Target, a CFEM domain-containing protein from Agaricales: MRFSKALLLTALATASSASVLMWRRQDIPQCALKCRASTDPGGCDLDDSACLCKNEDFVTNVKECITDTCDADDVATSLEIIEAQCAAAGVPIDA

Starting design, a 68-residue minibinder: PSEEEILKRIYSKLKSFASYLINRIKYVKRKLKNNPKEKYIIRYLFKELMIVIKLERIVEARIEELAQ

Structure prediction before any mutation:
Amino acid sequence: MRFSKALLLTALATASSASVLMWRRQDIPQCALKCRASTDPGGCDLDDSACLCKNEDFVTNVKECITDTCDADDVATSLEIIEAQCAAAGVPIDA
Amino acid sequence: PSEEEILKRIYSKLKSFASYLINRIKYVKRKLKNNPKEKYIIRYLFKELMIVIKLERIVEARIEELAQ
Repeated sequence: MRFSKALLLTALATASSASVLMWRRQDIPQCALKCRASTDPGGCDLDDSACLCKNEDFVTNVKECITDTCDADDVATSLEIIEAQCAAAGVPIDA
Repeated sequence: PSEEEILKRIYSKLKSFASYLINRIKYVKRKLKNNPKEKYIIRYLFKELMIVIKLERIVEARIEELAQ
């Protein structure tokens, strides 16, 4: 594969003001990522958001870990991200 | 005081109340450990906290609009 074909793929990506906004849109706090990684997924695959959001114990335990571990601004951000991710997965959690 | 100054004061109070609710959640976790009411109270406090967070965002957006 020649590198010049990679330049053509990059040119298609430059229609991509939206992709710059997407990578900046949801900076997940590190403390929340640690909480998600350290919480028992209850048999769900870690990339299966619908499964994780249906697991009420997982969601509650992650939210409690976040309140114990994150500062107040990161708590607010992380809880909004969880709500948005579960809604996007078709499993809205209670408000 | 200007609308912007009033909203900044409200925003500060909302942040303080969010911090209070976070501390209430921590307190309930510790004091009601193994109590059947613990999960009910925790869910209520998270519901209140989510309302406060949404109000913070509305006030923050209005402050940014006024700062233009």

The site is mostly helical and strongly acidic, with target Glu64, Asp68, Asp73, Glu80 and Glu83 lying among uncharged Thr67, Ala72, Val75, Ala76 and Leu79. Asp94 and Ala95 sit in a loop. Two binder helices face this surface. Every structure and binding outcome here is computed, not measured.

Each mutant is made from the parent sequence, the best design so far, and compared with it. Swapped residues are always the binder's.

## Mutant 1

Lys54→Tyr and Arg57→Met replace helix 2 residues that form salt bridges with target Glu83 and Glu80, respectively. What happens to predicted binding is that it drops sharply. No reliable pose emerges, probably because neutral side chains cannot pair with those acids.

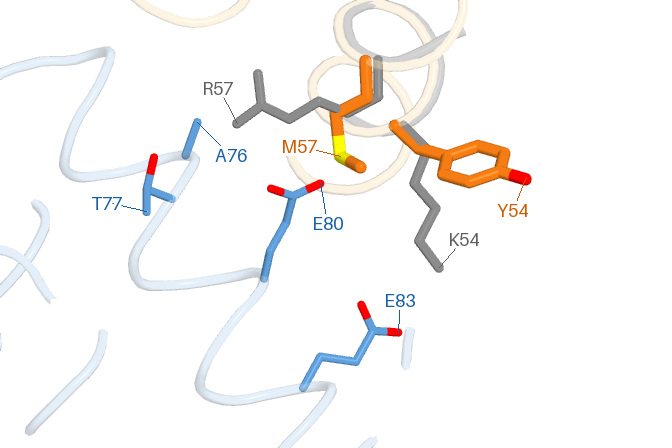
Lys54→Tyr and Arg57→Met overlaid on the parent pose near Glu80 and Glu83, with old side chains gray, new ones orange and target residues blue. The close-ups each come from a single predicted structure, whose polar contacts are dashed; the text counts only contacts that most of the models share.

## Mutant 2

Ile22→Gln, Lys39→Leu and Met50→Lys come together. Ile22 rests against target Ala72 and Val75, Lys39 grazes Thr60, and Met50 covers Leu79 and Ala95. Under these swaps, modelled affinity moves far downward. The placement becomes uncertain, plausibly because polar groups replace two hydrophobic contacts.

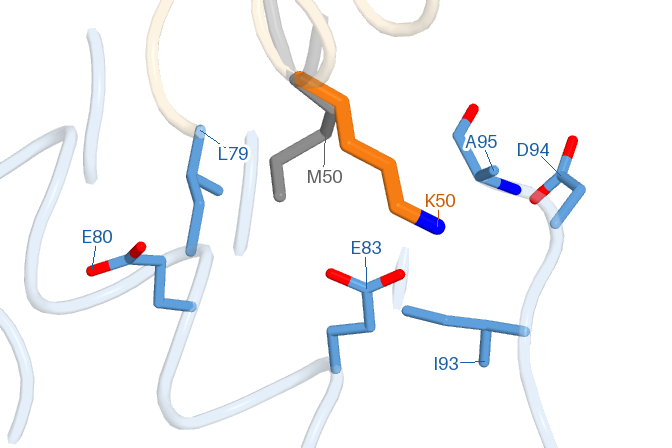
Met50→Lys overlaid on the parent pose near target Leu79 and Ala95.

## Mutant 3

Met50→Tyr changes the residue over target Leu79 and Ala95, and Lys54→Arg changes the partner of Glu83. Predicted binding resembles that of the parent sequence, which is kept. Tyr50 retains both contacts, reaches Glu83 and hydrogen-bonds to the Leu79 backbone, while Arg54 preserves the salt bridge. Each appears to do its predecessor's job.

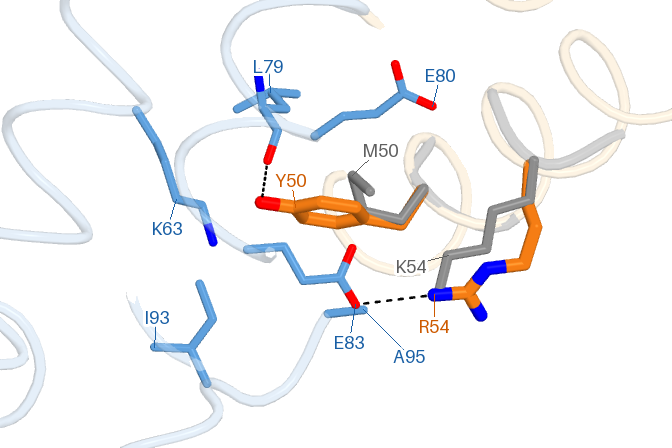
Met50→Tyr and Lys54→Arg with target Leu79, Glu83 and Ala95.

## Mutant 4

The swaps are Ile25→His, Lys26→Gln and Ile53→Leu. Ile25 leans on target Thr67, Lys26 skims Thr67 and Asp68, and Ile53 meets Ala76, Leu79 and Glu80. Predicted binding goes down steeply, leaving no dependable pose. Altered packing at either isoleucine site could be responsible.

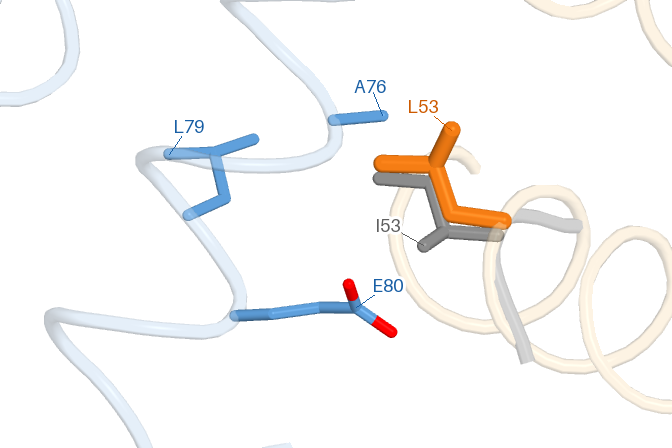
Ile53→Leu overlaid on the parent pose near target Ala76, Leu79 and Glu80.

## Mutant 5

Phe17→Arg alters a helix 1 position with no lasting target contact. Under this swap, computed affinity moves upward, and the mutant becomes the parent sequence. Arg17 makes no steady contact either, so contacts do not explain the gain. Extra positive charge may suit the acidic target from a distance.

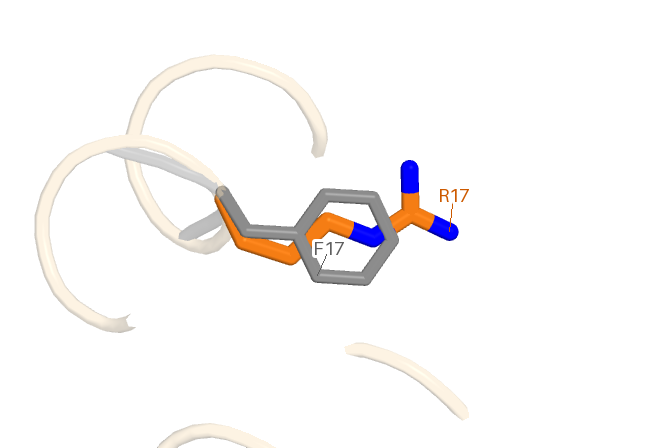
Phe17→Arg, with the old binder overlaid on the new pose and no target residue close enough to draw.

## Mutant 6

Ile42→Val shortens a residue lying against target Glu64, and Leu49→Phe enlarges one against Leu79. Predicted binding trails the parent's by a wide margin. The pose is unreliable; the ring may crowd Leu79, although the two effects cannot be separated.

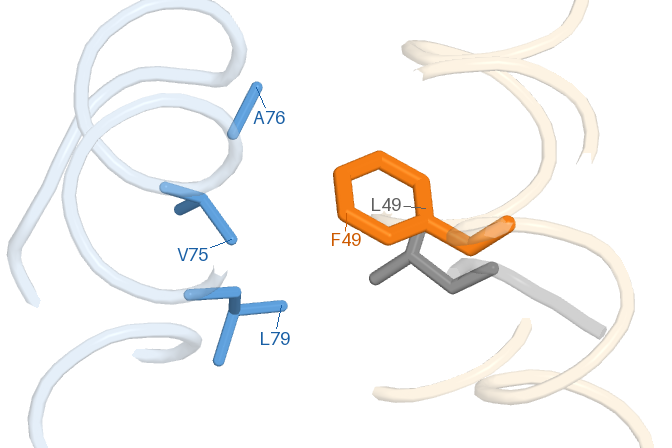
Leu49→Phe with target Val75, Ala76 and Leu79.

## Mutant 7

Lys37→Ser and Tyr44→Ser replace helix 2 residues that have no steady hold on the target. What happens to modelled binding is that it goes up, and both swaps carry forward. Neither serine gains a stable contact, and binder Lys47 loosens from target Ala95, so the contacts leave this gain unexplained.

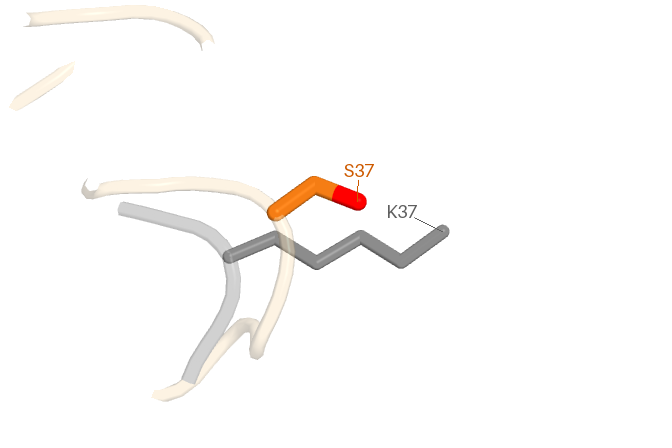
Lys37→Ser, with no target residue near enough to show.

## Mutant 8

Leu49→Glu and Ile53→Thr change two residues touching target Leu79, with Ile53 also meeting Ala76 and Glu80. Under this pair, expected affinity falls a long way. No convincing pose remains. Both swaps remove hydrophobic surface, and Glu49 brings negative charge toward an acidic target, likely a poor match.

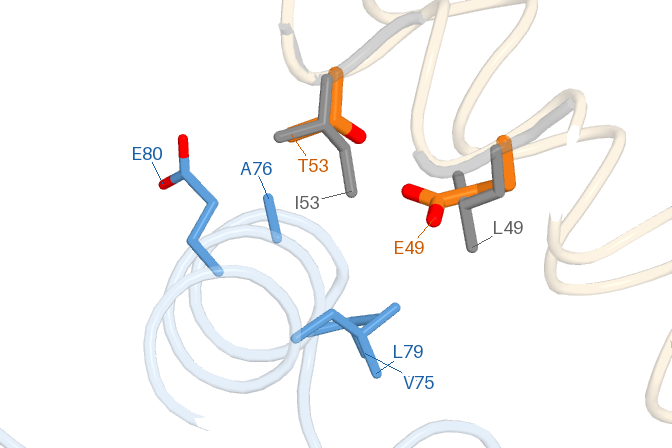
Leu49→Glu and Ile53→Thr overlaid on the parent pose near target Val75, Ala76, Leu79 and Glu80.

## Mutant 9

Phe46→Glu comes with Arg57→His. Phe46 spans target Lys63, Glu64, Thr67, Leu79 and Ala95, while Arg57 pairs with Glu80. Computed binding lags far behind the parent's. The binder cannot be placed with confidence, presumably because it gives up both broad packing and a salt bridge.

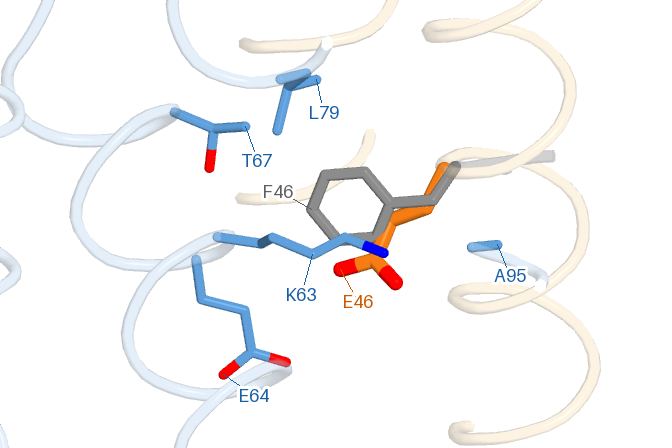
Phe46→Glu overlaid on the parent pose near target Lys63, Glu64, Thr67 and Leu79.

## Mutant 10

Lys29→Arg replaces a helix 1 residue now salt-bridged to target Glu64, and Lys47→Leu replaces one that brushes Ala95. Predicted binding goes down. Yet Arg29 bridges both Glu64 and Asp68, Leu47 settles against Ala95, and binder Arg43 pairs with target Asp94. These added contacts do not account for the decline.

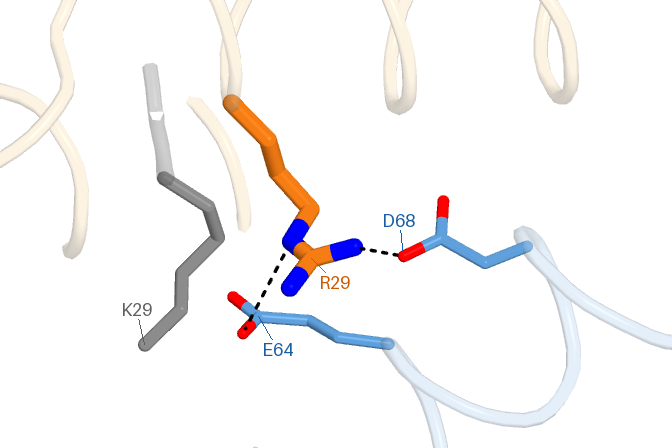
Lys29→Arg with target Glu64 and Asp68.

## Mutant 11

Arg57→His, alone this time, changes the residue that lies along target Glu80 and forms a salt bridge with it. Under this swap, modelled affinity moves sharply downward. His57 still touches Glu80 and hydrogen-bonds to it, but the salt bridge is gone. Binder Lys29 also loses target Glu64, and binder Ile53 loses Leu79. Short, mostly neutral histidine seems a poor substitute for a long, charged side chain.

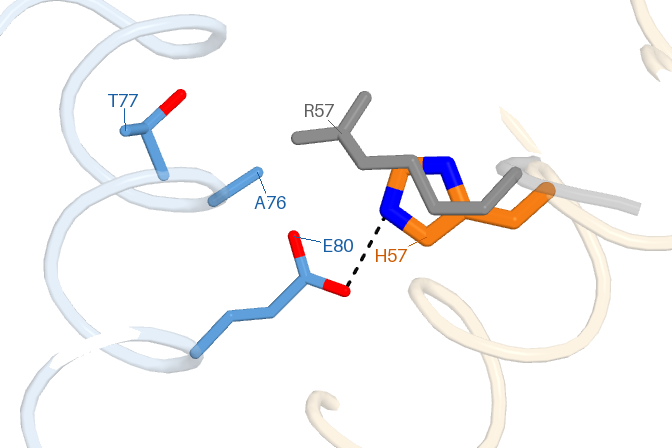
Arg57→His with target Ala76, Thr77 and Glu80.

## Mutant 12

Leu49→Met alters a contact with target Leu79, and Lys54→Met replaces the partner of Glu83. Predicted binding falls well short of the parent's, with no trustworthy pose. Losing the charge at 54 is a plausible cause, consistent with mutants 1 and 3, though Met49 may contribute.

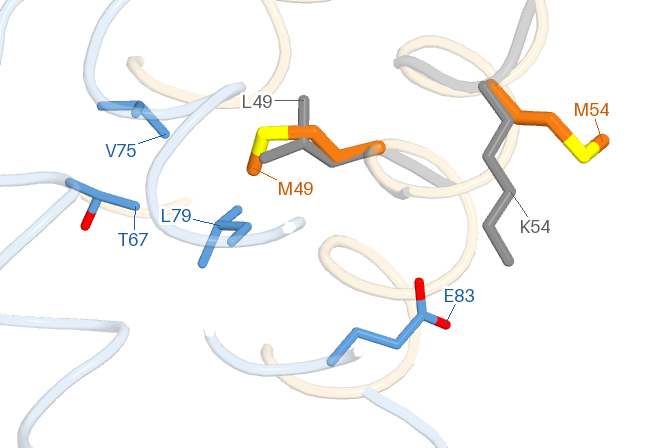
Leu49→Met and Lys54→Met overlaid on the parent pose near target Leu79 and Glu83.

## Mutant 13

Lys39→Val, Ile42→Thr and Arg43→Tyr change helix 2 residues that only graze target Asp57, Glu64 and Ala95, respectively. What happens to computed binding is that it plunges. No settled pose appears. Such light contacts explain little, but removing two positive charges may weaken attraction to the target.

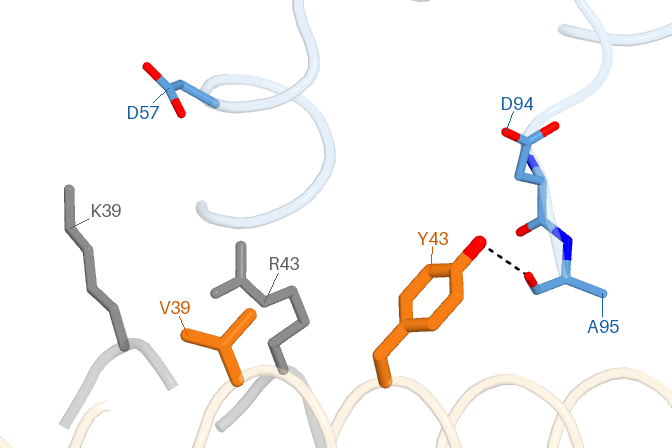
Lys39→Val and Arg43→Tyr with target Asp57, Asp94 and Ala95.

## Mutant 14

Asn35→Ser, in the binder's loop, and Glu38→Arg, in helix 2, replace residues without steady target contacts. Under these swaps, predicted affinity hardly moves, and the parent stays. Arg38 forms a salt bridge with target Glu64 while binder Lys29 loses its own, so one pairing may simply replace another.

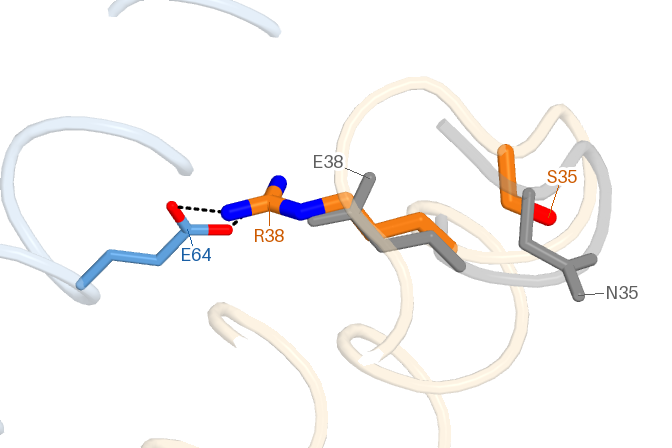
Asn35→Ser and Glu38→Arg near target Glu64, with the old binder overlaid on the new pose.

## Mutant 15

The swaps are Lys26→Leu, Lys29→Arg and Lys47→Phe. Lys26 skims target Thr67 and Asp68, Lys29 pairs with Glu64, and Lys47 brushes Ala95. Modelled binding trails the parent's badly, and the pose is indeterminate. Reduced positive charge could matter, but no swap can be singled out.

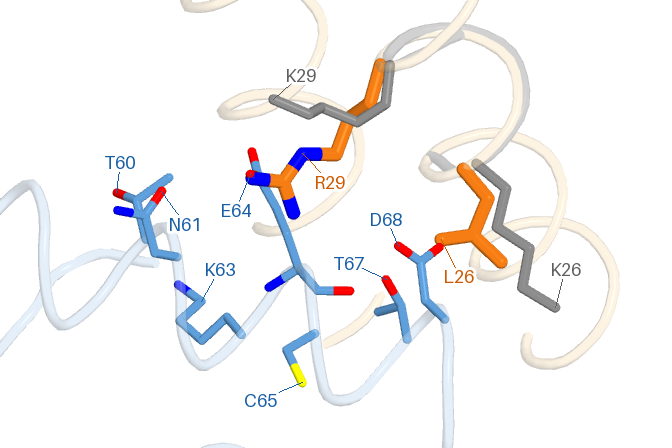
Lys26→Leu and Lys29→Arg overlaid on the parent pose near target Glu64, Thr67 and Asp68.

## Mutant 16

Leu49→Thr, Met50→Phe and Arg57→Pro all fall in helix 2. Leu49 touches target Leu79, Met50 touches Leu79 and Glu80, and Arg57 bridges to Glu80. Predicted binding goes down heavily, without a credible pose. Proline cannot form that salt bridge and tends to break helices, making it a likely contributor.

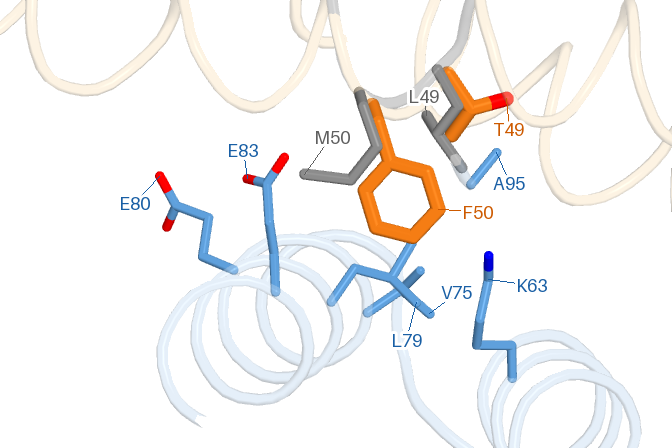
Leu49→Thr and Met50→Phe overlaid on the parent pose near target Leu79 and Glu80.

## Mutant 17

Arg43→Lys, Phe46→Leu and Arg57→Ile change a light contact with target Ala95, the ring reaching from Lys63 to Leu79, and the Glu80 salt bridge. Under this combination, expected affinity moves far lower. The docking is uncertain. Losing Arg57 could suffice, and leucine probably covers less surface than phenylalanine.

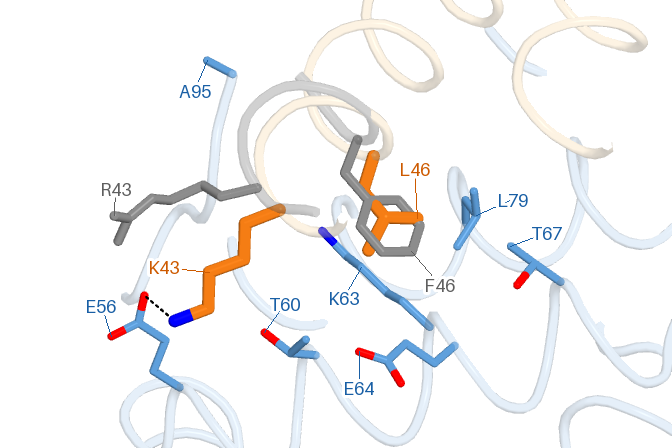
Arg43→Lys and Phe46→Leu with target Lys63, Glu64, Thr67, Leu79 and Ala95.

## Mutant 18

Ala18→Met, Lys47→Met and Glu56→Ile come together. Ala18 and Glu56 have no regular target contact, and Lys47 brushes target Ala95. Predicted binding surpasses the parent's, and all three swaps carry forward. Met18 reaches target Ala72, Met47 grazes Asp94 and Ala95, and Ile56 finds no steady partner, while binder Ile53 slips off Leu79. The new packing or the removal of an acid may help, but neither is tested alone.

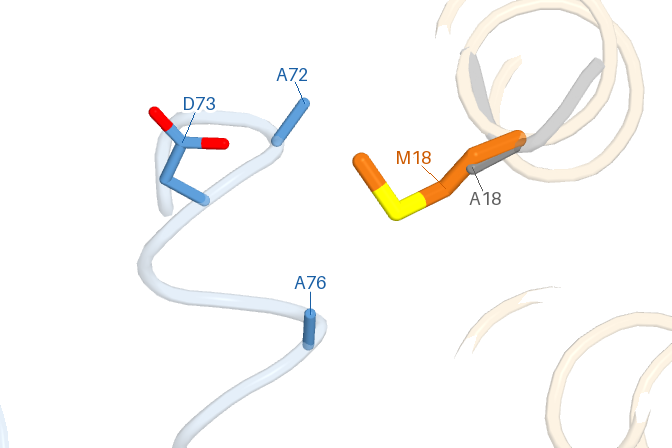
Ala18→Met with target Ala72, Asp73 and Ala76.

## Mutant 19

Ile25→Trp enlarges the helix 1 residue resting on target Thr67. What happens to modelled binding is that it goes down. Trp25 touches Glu64 and Asp68 as well as Thr67, but a bulky ring may be a poor neighbour for these acids.

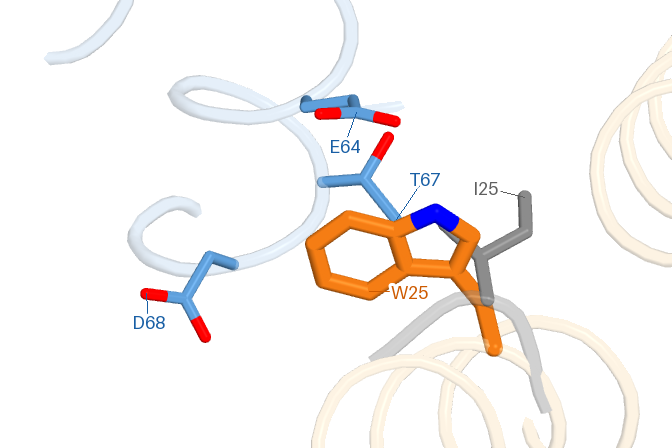
Ile25→Trp with target Glu64, Thr67 and Asp68.

## The final design

Mutant 18 is the best overall, with a confidently modelled interface and predicted binding far above the start. It carries Phe17→Arg, Ala18→Met, Lys37→Ser, Tyr44→Ser, Lys47→Met and Glu56→Ile.

Final sequence: PSEEEILKRIYSKLKSRMSYLINRIKYVKRKLKNNPSEKYIIRSLFMELMIVIKLIRIVEARIEELAQ

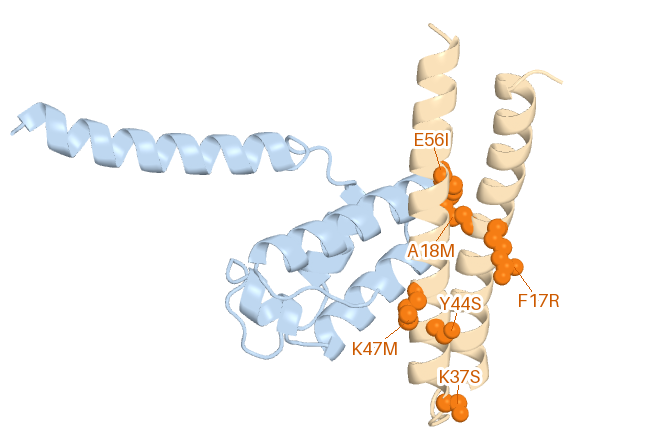
The final complex, with the target pale blue, the binder pale orange and side chains that differ from the start shown as orange spheres.

## What this target wants

The predictions favor hydrophobic packing bordered by positive charges. Binder Phe46, Leu49 and Met50 gather around target Leu79, and Ile53 meets Ala76 and Glu80. On helix 1, Met18 and Ile22 cover target Ala72, Ile22 also reaches Val75, and Ile25 rests on Thr67.

Long basic side chains suit the surrounding acids. Binder Lys15 pairs with target Asp73, Lys29 with Glu64 and Asp68, Arg43 with Asp94, Lys54 with Glu83, and Arg57 with Glu80. The case for Arg57 is the clearest, since its swap to histidine is tested alone. Tyr50 and Arg54 are tolerated together.

The predictions argue against tryptophan at 25 and neutral residues at 57. Less certainly, because the swaps come in groups, they disfavor neutralizing 54, putting charges at 46, 49 or 50, and reshaping 46, 49 or 53. Extra contacts alone do not ensure a gain, and the designs favored here keep the original core while changing positions with little or no prior target contact.